A tyrosine in a loop of the target, a glutaredoxin domain-containing protein, lies at the heart of the site considered here. The binder is a nanobody. All structures and binding outcomes come from computer prediction, with nothing measured at the bench.

Target sequence: MNKTPIVFSMEGCPHCDNLKKQLKERKIDFIEKDVDKKENEVLYESFSKKVDSTYLPAVLIGKKAFIAEKSYKTIDQAVDIIESYLQELSHRENR

Starting nanobody: QVQLQESGGGLVQAGGSLRLSCAASGNVGIIYAMGWYRQAPGKEREFVAAIKFNGRAKYADSVKGRFTISRDNAKNTVYLQMNSLKPEDTAVYYCASTTRSYWGQGTQVTVSS

The two are predicted to dock like this:
């Protein structure tokens, strides 16, 4: 199961920058997908339809999505719930 | 929760113009894509236009050349300039993200002959 977070972001998004910075501070590796780049267009369009949102930043971990304004209201909250979820997945694997 | 607020509807003569506005609220997120849909009495809701944060726009065939969508990213607001209006454009116009779960209350546009 791929547990590496995918972070959907774009240039000129300060909250996207803050999310990435805080993930790095917690030593959480992630893959960044810039939604304005052509190679990410199909993936992001499919994702945004499935989660019913085009809010950024957005994070996908396996099948679980963390969406600005839906899953969290602050970046501090977002990073906390993402870290907790990753720890939960780690515990499942060690069972 | 996201709130969308439509404004700018009204009564106008055929051939006239209206400009609709849709403002989105939010503390931490940017809405990457927003658009307009419309529903006339007794008809299904249909797509009108959408615009991405980078300015790329898409239109229904029935409104191409007459309607222009634009956005003010600083205000998180999208506009629909409707020119050369026809009676068949009469509908309630809804603002939405590219998905259908974030709908405003709608604004009535009535085009008289």
């Amino acid at each position: 199961m791929n547990k590496t977070p995918i972070v959907f972001s774009m240039e000129g998004c300060p909250h996207c920058d803050n999310l990435k910075k805080q993930l790095k501070e917690r030593k959480i590796d992630f893959i960044e997908k810039d939604v304005d780049k052509k190679e990410n267009e199909v993936l992001y369009e499919s994702f945004s339809k499935k989660v019913d949102s085009t809010y950024l930043p957005a994070v996908l971990i396996g099948k679980k999505a963390f969406i600005a304004e839906k899953s969290y209201k602050t970046i501090d909250q977002a990073v906390d719930i993402i870290e907790s979820y990753l720890q939960e997945l780690s515990h499942r694997e060690n069972r | 929760q996201v709130q969308l607020q439509e404004s700018g509807g009204g009564l106008v003569q055929a051939g006239g113009s209206l400009r609709l506005s849709c403002a989105a609220s939010g503390n931490v997120g940017i809405i990457y894509a927003m658009g307009w849909y419309r529903q006339a009495p007794g008809k299904e809701r249909e797509f009108v236009a959408a615009i991405k944060f980078n300015g790329r726009a898409k239109y229904a065939d029935s409104v191409k050349g007459r309607f222009t969508i634009s956005r003010d990213n600083a205000k998180n607001t999208v506009y629909l300039q409707m020119n050369s209006l026809k009676p068949e454009d009469t509908a309630v116009y809804y603002c939405a993200s590219t998905t259908r779960s974030y709908w405003g209350q709608g604004t009535q546009v009535t085009v008289s002959s």

Numbering is sequential along each chain and follows no antibody scheme. The tyrosine is the target's Tyr55, and the binder's CDR1 loop runs alongside it, making backbone hydrogen bonds to the target's Thr54 and Leu56. CDR2 reaches the target's Met10, Asp36 and Glu41, and CDR3 its Lys49 and Asp52. Each variant changes binder residues in the incumbent, the best design so far.

## Variant 1

Changing alanine 33 to tyrosine, arginine 56 to leucine, serine 97 to isoleucine and threonine 99 to arginine strengthens predicted binding. In CDR1, Tyr33 adds a hydrogen bond to the target's Glu45. In CDR3, Ile97 packs against the target's Tyr55, while Arg99 bonds to its Asp52 through the backbone but brings like charge near its Lys49. Leu56 makes no lasting contact. The added packing and bonding may explain the gain, and all four changes are kept.

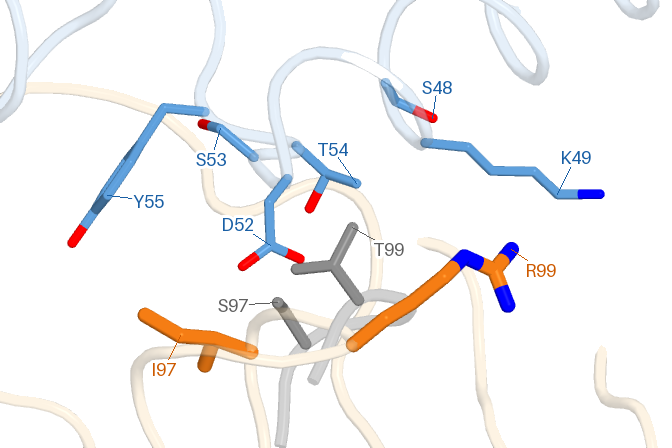
Threonine 99 to arginine and serine 97 to isoleucine near the target's Lys49, Asp52 and Tyr55, with old side chains gray, new ones orange and target residues blue. These views use one predicted model apiece and draw its polar contacts as dashes; only those that persist from model to model count as bonds in the text.

## Variant 2

If CDR1 acquires asparagine 27 to tyrosine, isoleucine 30 to alanine, tyrosine 32 to threonine and tyrosine 33 to arginine, the complex is expected to be far less stable. No reliable binding arrangement emerges. The incumbent's Tyr32 nestles among the target's Met10, Val35, Asp36, Tyr44, Thr54 and Leu56, a space threonine probably cannot fill, though the other changes may contribute.

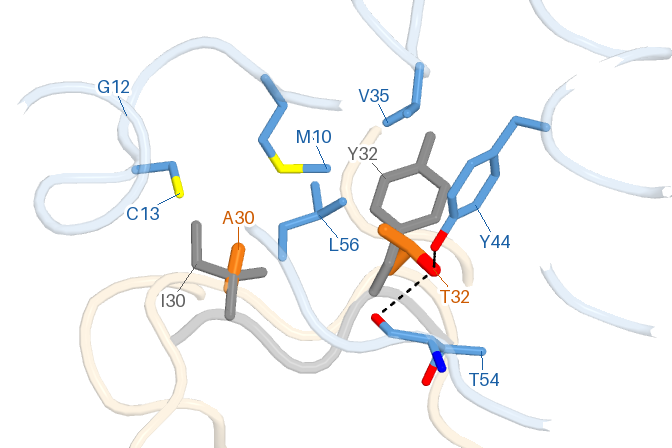
Tyrosine 32 to threonine and isoleucine 30 to alanine near the target's Met10, Val35 and Leu56.

## Variant 3

For valine 28 to asparagine, the prediction is improved binding. This CDR1 position gives up packing against the target's Ala68 and Glu69, and its backbone hydrogen bond moves from the target's His15 to Glu69. A polar residue may suit this charged edge, but the contacts alone do not explain the gain. This variant becomes the incumbent.

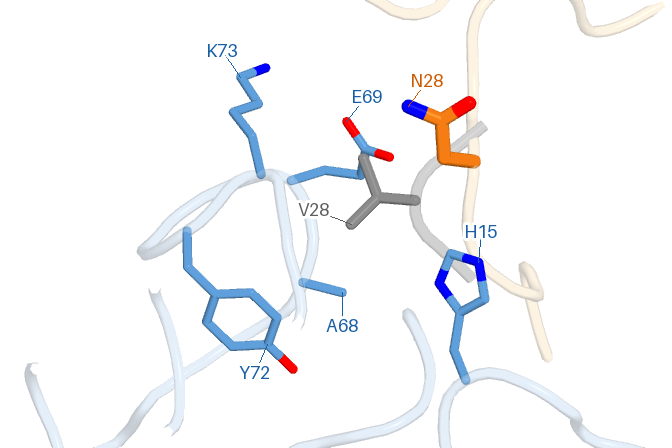
Valine 28 to asparagine near the target's His15, Ala68 and Glu69.

## Variant 4

Isoleucine 31 to glycine renders the modelled binder much less sticky. The isoleucine rests against the target's Tyr55, and without it the binder has no convincing placement. Glycine removes that nonpolar contact and may also make CDR1 too flexible.

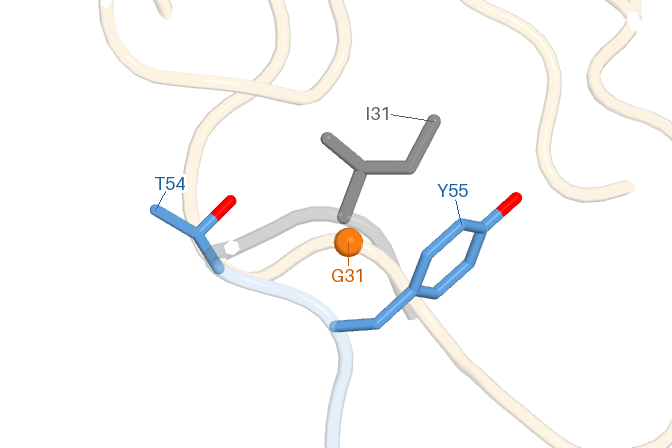
Isoleucine 31 to glycine beside the target's Thr54 and Tyr55.

## Variant 5

The variant with tyrosine 33 to asparagine, lysine 52 to asparagine and arginine 99 to serine is predicted to bind far worse. Its position is unresolved. In the incumbent, Lys52 forms a salt bridge with the target's Glu41, and Arg99 now forms one with its Glu45. Short, neutral replacements plausibly serve this acidic helix poorly.

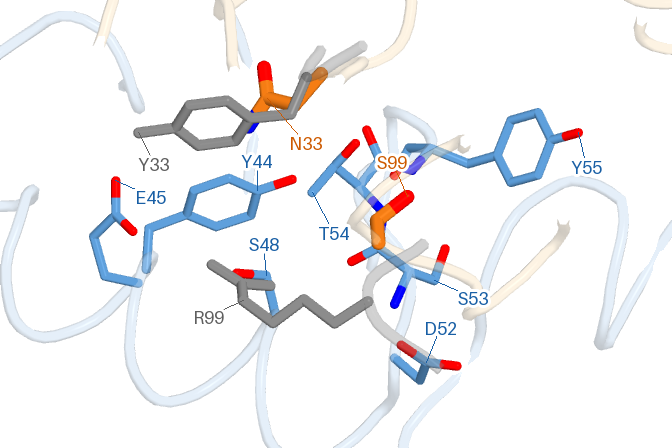
Arginine 99 to serine and tyrosine 33 to asparagine near the target's Glu45 and Thr54, with the variant laid onto the earlier design's pose.

## Variant 6

Modelling suggests that glycine 29 to leucine, phenylalanine 53 to tryptophan and arginine 99 to tyrosine together loosen binding greatly. With no dependable complex to inspect, the cause is uncertain. Tyr99 cannot reproduce the salt bridge to the target's Glu45, and Trp53 may crowd the target's Met10, where phenylalanine packed.

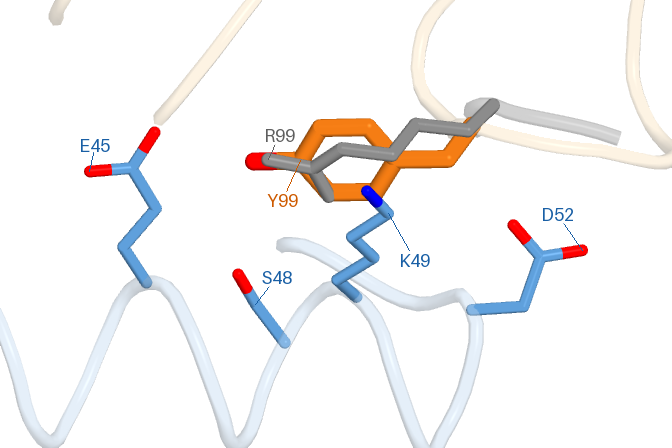
Arginine 99 to tyrosine near the target's Glu45, Ser48, Lys49 and Asp52.

## Variant 7

Changing lysine 58 to glycine, threonine 98 to asparagine, arginine 99 to lysine and arginine 100 to tyrosine sharply weakens predicted binding. The binder finds no settled position. Lys58 had no persistent contact, whereas the other three, all in CDR3, hydrogen-bonded to the target's Asp52. Disturbing that cluster is a likely cause, even with positive charge retained at 99.

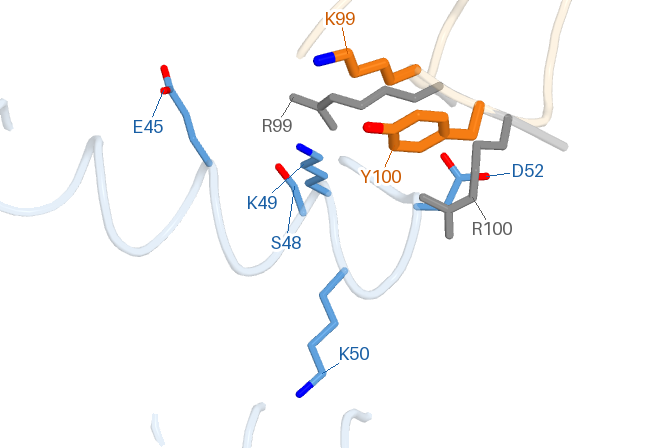
Arginine 100 to tyrosine and arginine 99 to lysine near the target's Glu45, Lys49 and Asp52.

## Variant 8

Given asparagine 28 to serine, tyrosine 33 to histidine, phenylalanine 53 to isoleucine and threonine 98 to lysine, the computed complex is much less stable. Its geometry is uncertain. The changes span all three binding loops and affect contacts with the target's Glu69, Glu45, Met10 and Asp52, so none can be singled out.

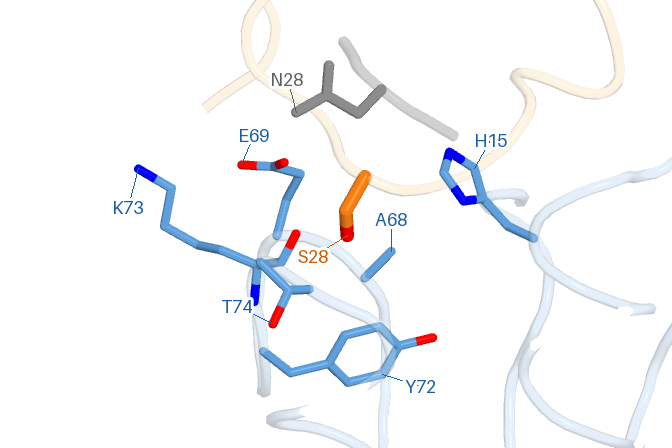
Asparagine 28 to serine near the target's His15 and Glu69.

## Variant 9

For glycine 29 to leucine, asparagine 54 to aspartate, arginine 99 to lysine and arginine 100 to proline, the forecast is far poorer binding. No trustworthy arrangement appears. Aspartate puts negative charge where asparagine bonded to the target's Asp36, and proline lacks the backbone NH that could bond to its Asp52. Either could be costly.

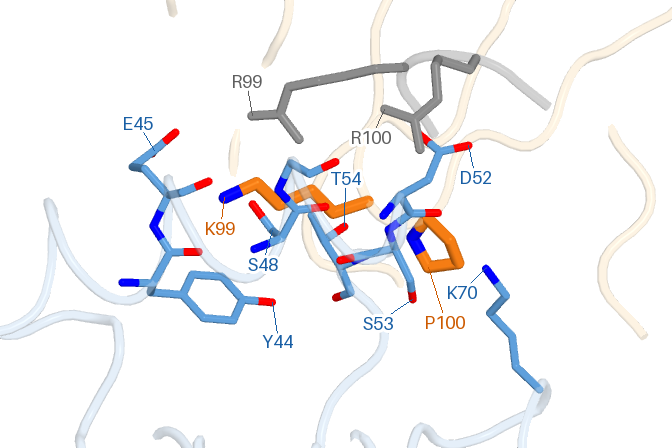
Arginine 99 to lysine and arginine 100 to proline near the target's Glu45, Lys49 and Asp52, with the variant superimposed on the earlier design's pose.

## Variant 10

Glycine 29 to histidine, isoleucine 30 to threonine and asparagine 54 to glycine make the binder stickier in the model. Where glycine only grazed the surface, His29 packs against the target's His15, Ala68, Glu69 and Lys73 and hydrogen-bonds to Glu69. Thr30 preserves the backbone pairing with the target's Leu56 but leaves its Cys13. Bonds to the target's Asp36 from position 54 and to its Glu41 from Lys52 disappear. The histidine's contacts probably outweigh these losses, and all three changes carry forward.

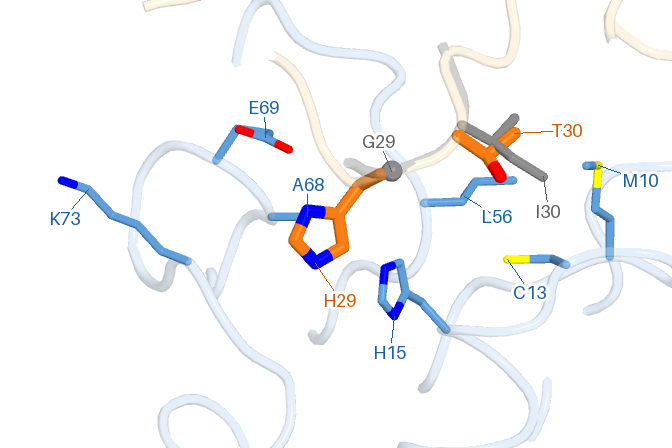
Glycine 29 to histidine and isoleucine 30 to threonine near the target's Met10, His15, Leu56 and Glu69.

## Variant 11

The variant with tyrosine 33 to phenylalanine, arginine 100 to leucine and serine 101 to tyrosine is expected to bind worse. Each change removes a side-chain hydrogen bond, respectively to the target's Glu45, Lys49 backbone and Asp52. The binder's Lys52 regains its salt bridge, apparently without compensating. Which loss matters most is unresolved.

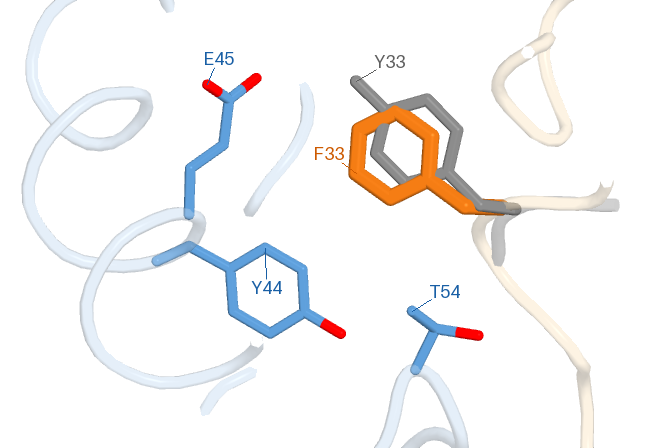
Tyrosine 33 to phenylalanine near the target's Tyr44, Glu45 and Thr54.

## Variant 12

The modelled complex indicates that tyrosine 32 to histidine with phenylalanine 53 to serine loosens binding greatly. His32 keeps the backbone bonds to the target's Thr54, but loses packing against its Met10 and Asp36 and hydrogen bonds to its Val35 backbone and Asp36. Ser53 gains a bond to that aspartate, evidently too little. As in variant 2, a smaller residue at 32 probably underfills the site.

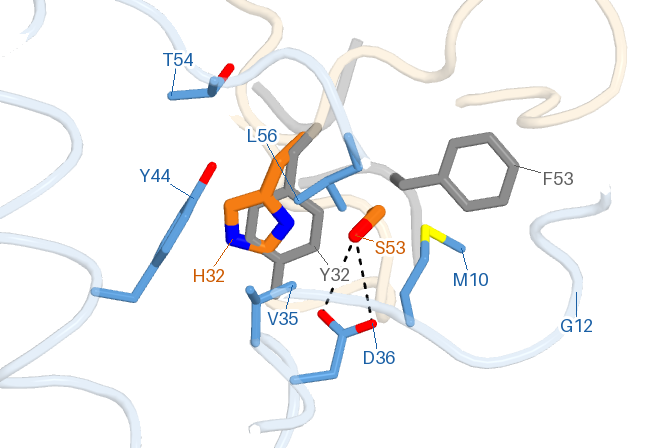
Tyrosine 32 to histidine and phenylalanine 53 to serine near the target's Met10, Val35 and Asp36.

## Variant 13

Tyrosine 33 to lysine weakens predicted binding. Lysine forms a salt bridge with the target's Glu45 but no longer packs against it, and the binder's Arg100 loses its bond to the target's Lys49 backbone. The ion pair may not repay the cost of drawing a flexible, charged side chain out of water.

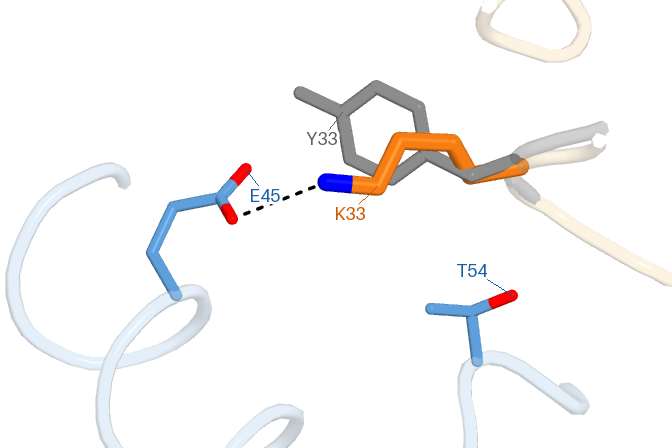
Tyrosine 33 to lysine beside the target's Glu45 and Thr54.

## Variant 14

With asparagine 27 to arginine, histidine 29 to asparagine, tyrosine 33 to serine and arginine 100 to tyrosine, the complex is predicted to be far less stable. No clear binding mode remains. Losing the histidine ring beside the target's His15 and Glu69 may contribute, but the other changes also alter residues touching its Tyr55, Glu45 and Asp52.

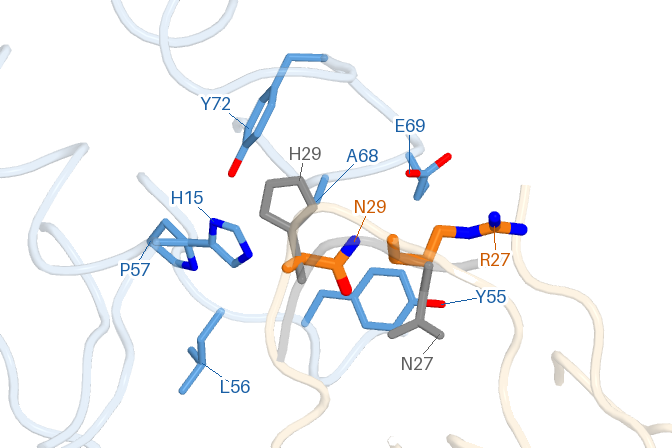
Histidine 29 to asparagine and asparagine 27 to arginine near the target's His15, Tyr55 and Glu69.

## Variant 15

For isoleucine 31 to arginine, the computed result is much poorer binding. The binder cannot be placed reliably. Since glycine fares similarly, the target's Tyr55 appears to need a compact nonpolar partner here, which a long, charged side chain cannot supply.

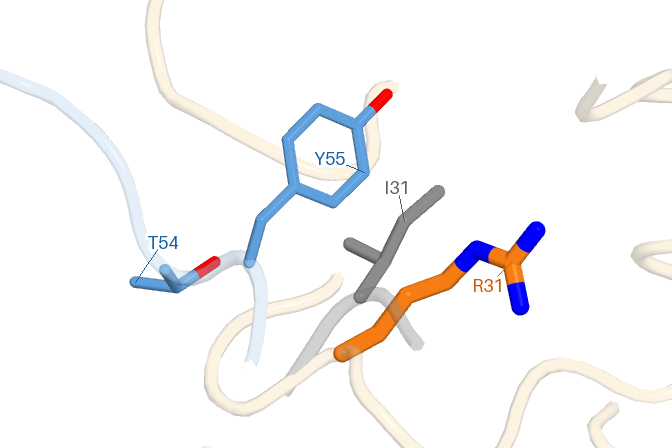
Isoleucine 31 to arginine beside the target's Thr54 and Tyr55.

## Variant 16

Tyrosine 33 to isoleucine and phenylalanine 53 to tyrosine make the modelled binder stickier. Ile33 keeps its packing and backbone bond with the target's Thr54 but relinquishes its Glu45, so that hydrogen bond is dispensable. Tyr53 packs against the target's Met10, as phenylalanine did. No new contact explains the gain, although branched isoleucine may steady the extended CDR1 backbone. Both changes are kept.

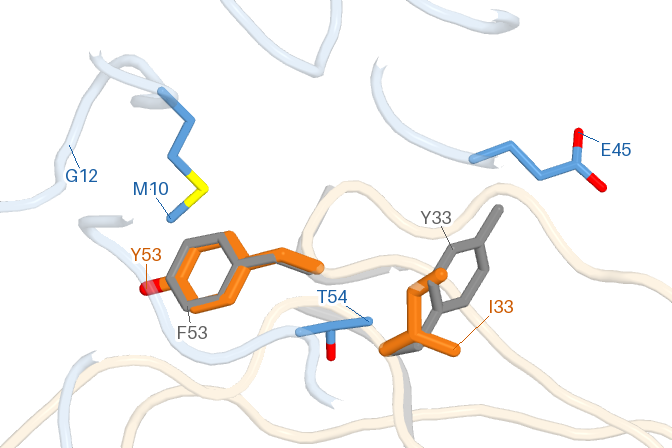
Tyrosine 33 to isoleucine and phenylalanine 53 to tyrosine near the target's Met10, Glu45 and Thr54.

## Variant 17

The variant with asparagine 28 to aspartate, threonine 30 to tryptophan, lysine 52 to arginine and arginine 100 to glycine is predicted to bind far worse. Its placement is uncertain. Asp28 may repel the target's Glu69, bulky Trp30 may disrupt pairing with its Leu56, and Gly100 has no side chain to reach its Lys49 backbone.

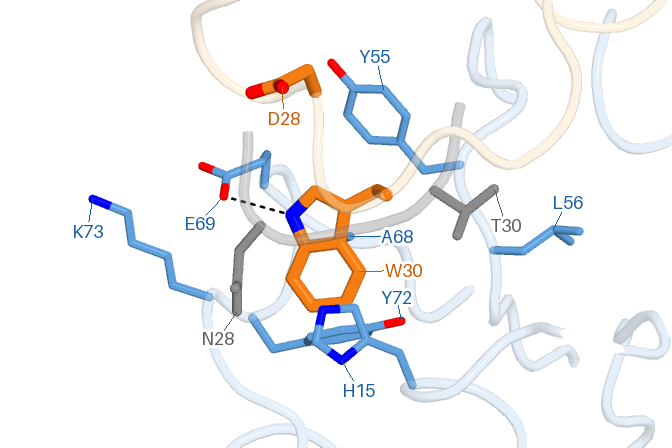
Threonine 30 to tryptophan and asparagine 28 to aspartate near the target's His15, Leu56 and Glu69.

## What the target wants

Variant 16 is the best design overall, with a confidently modelled interface and far better predicted binding than the start.

Final nanobody: QVQLQESGGGLVQAGGSLRLSCAASGNNHTIYIMGWYRQAPGKEREFVAAIKYGGLAKYADSVKGRFTISRDNAKNTVYLQMNSLKPEDTAVYYCAITRRSYWGQGTQVTVSS

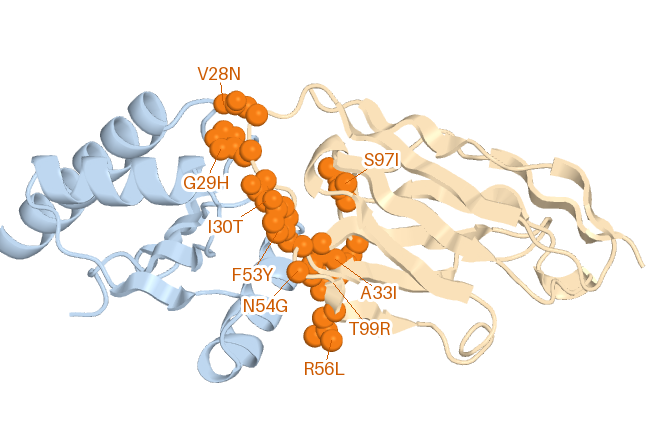
The final complex, with the target pale blue, the binder pale orange and side chains that differ from the start shown as orange spheres.

The predictions favor a CDR1 whose backbone bonds to the target's Thr54 and Leu56. Within it, they favor nonpolar Ile31 against the target's Tyr55 and a full-sized Tyr32 reaching its Met10, Val35 and Asp36. Neutral, polar Asn28 suits the edge near the target's Glu69. Single changes support the choices at 28 and 31, while the remaining preferences rest mainly on combinations.

Around this core, the models favor the binder's His29 beside the target's His15 and Glu69, modestly sized branched residues at 30 and 33, an aromatic ring at 53 against Met10, and lysine at 52 opposite Glu41. In CDR3, they favor Ile97 on the target's Tyr55, followed by polar Thr98, Arg99, Arg100 and Ser101 around its Asp52.

The predictions argue against glycine or arginine at binder position 31, a smaller residue at 32, lysine at 33, and replacing several of the polar CDR3 residues at once.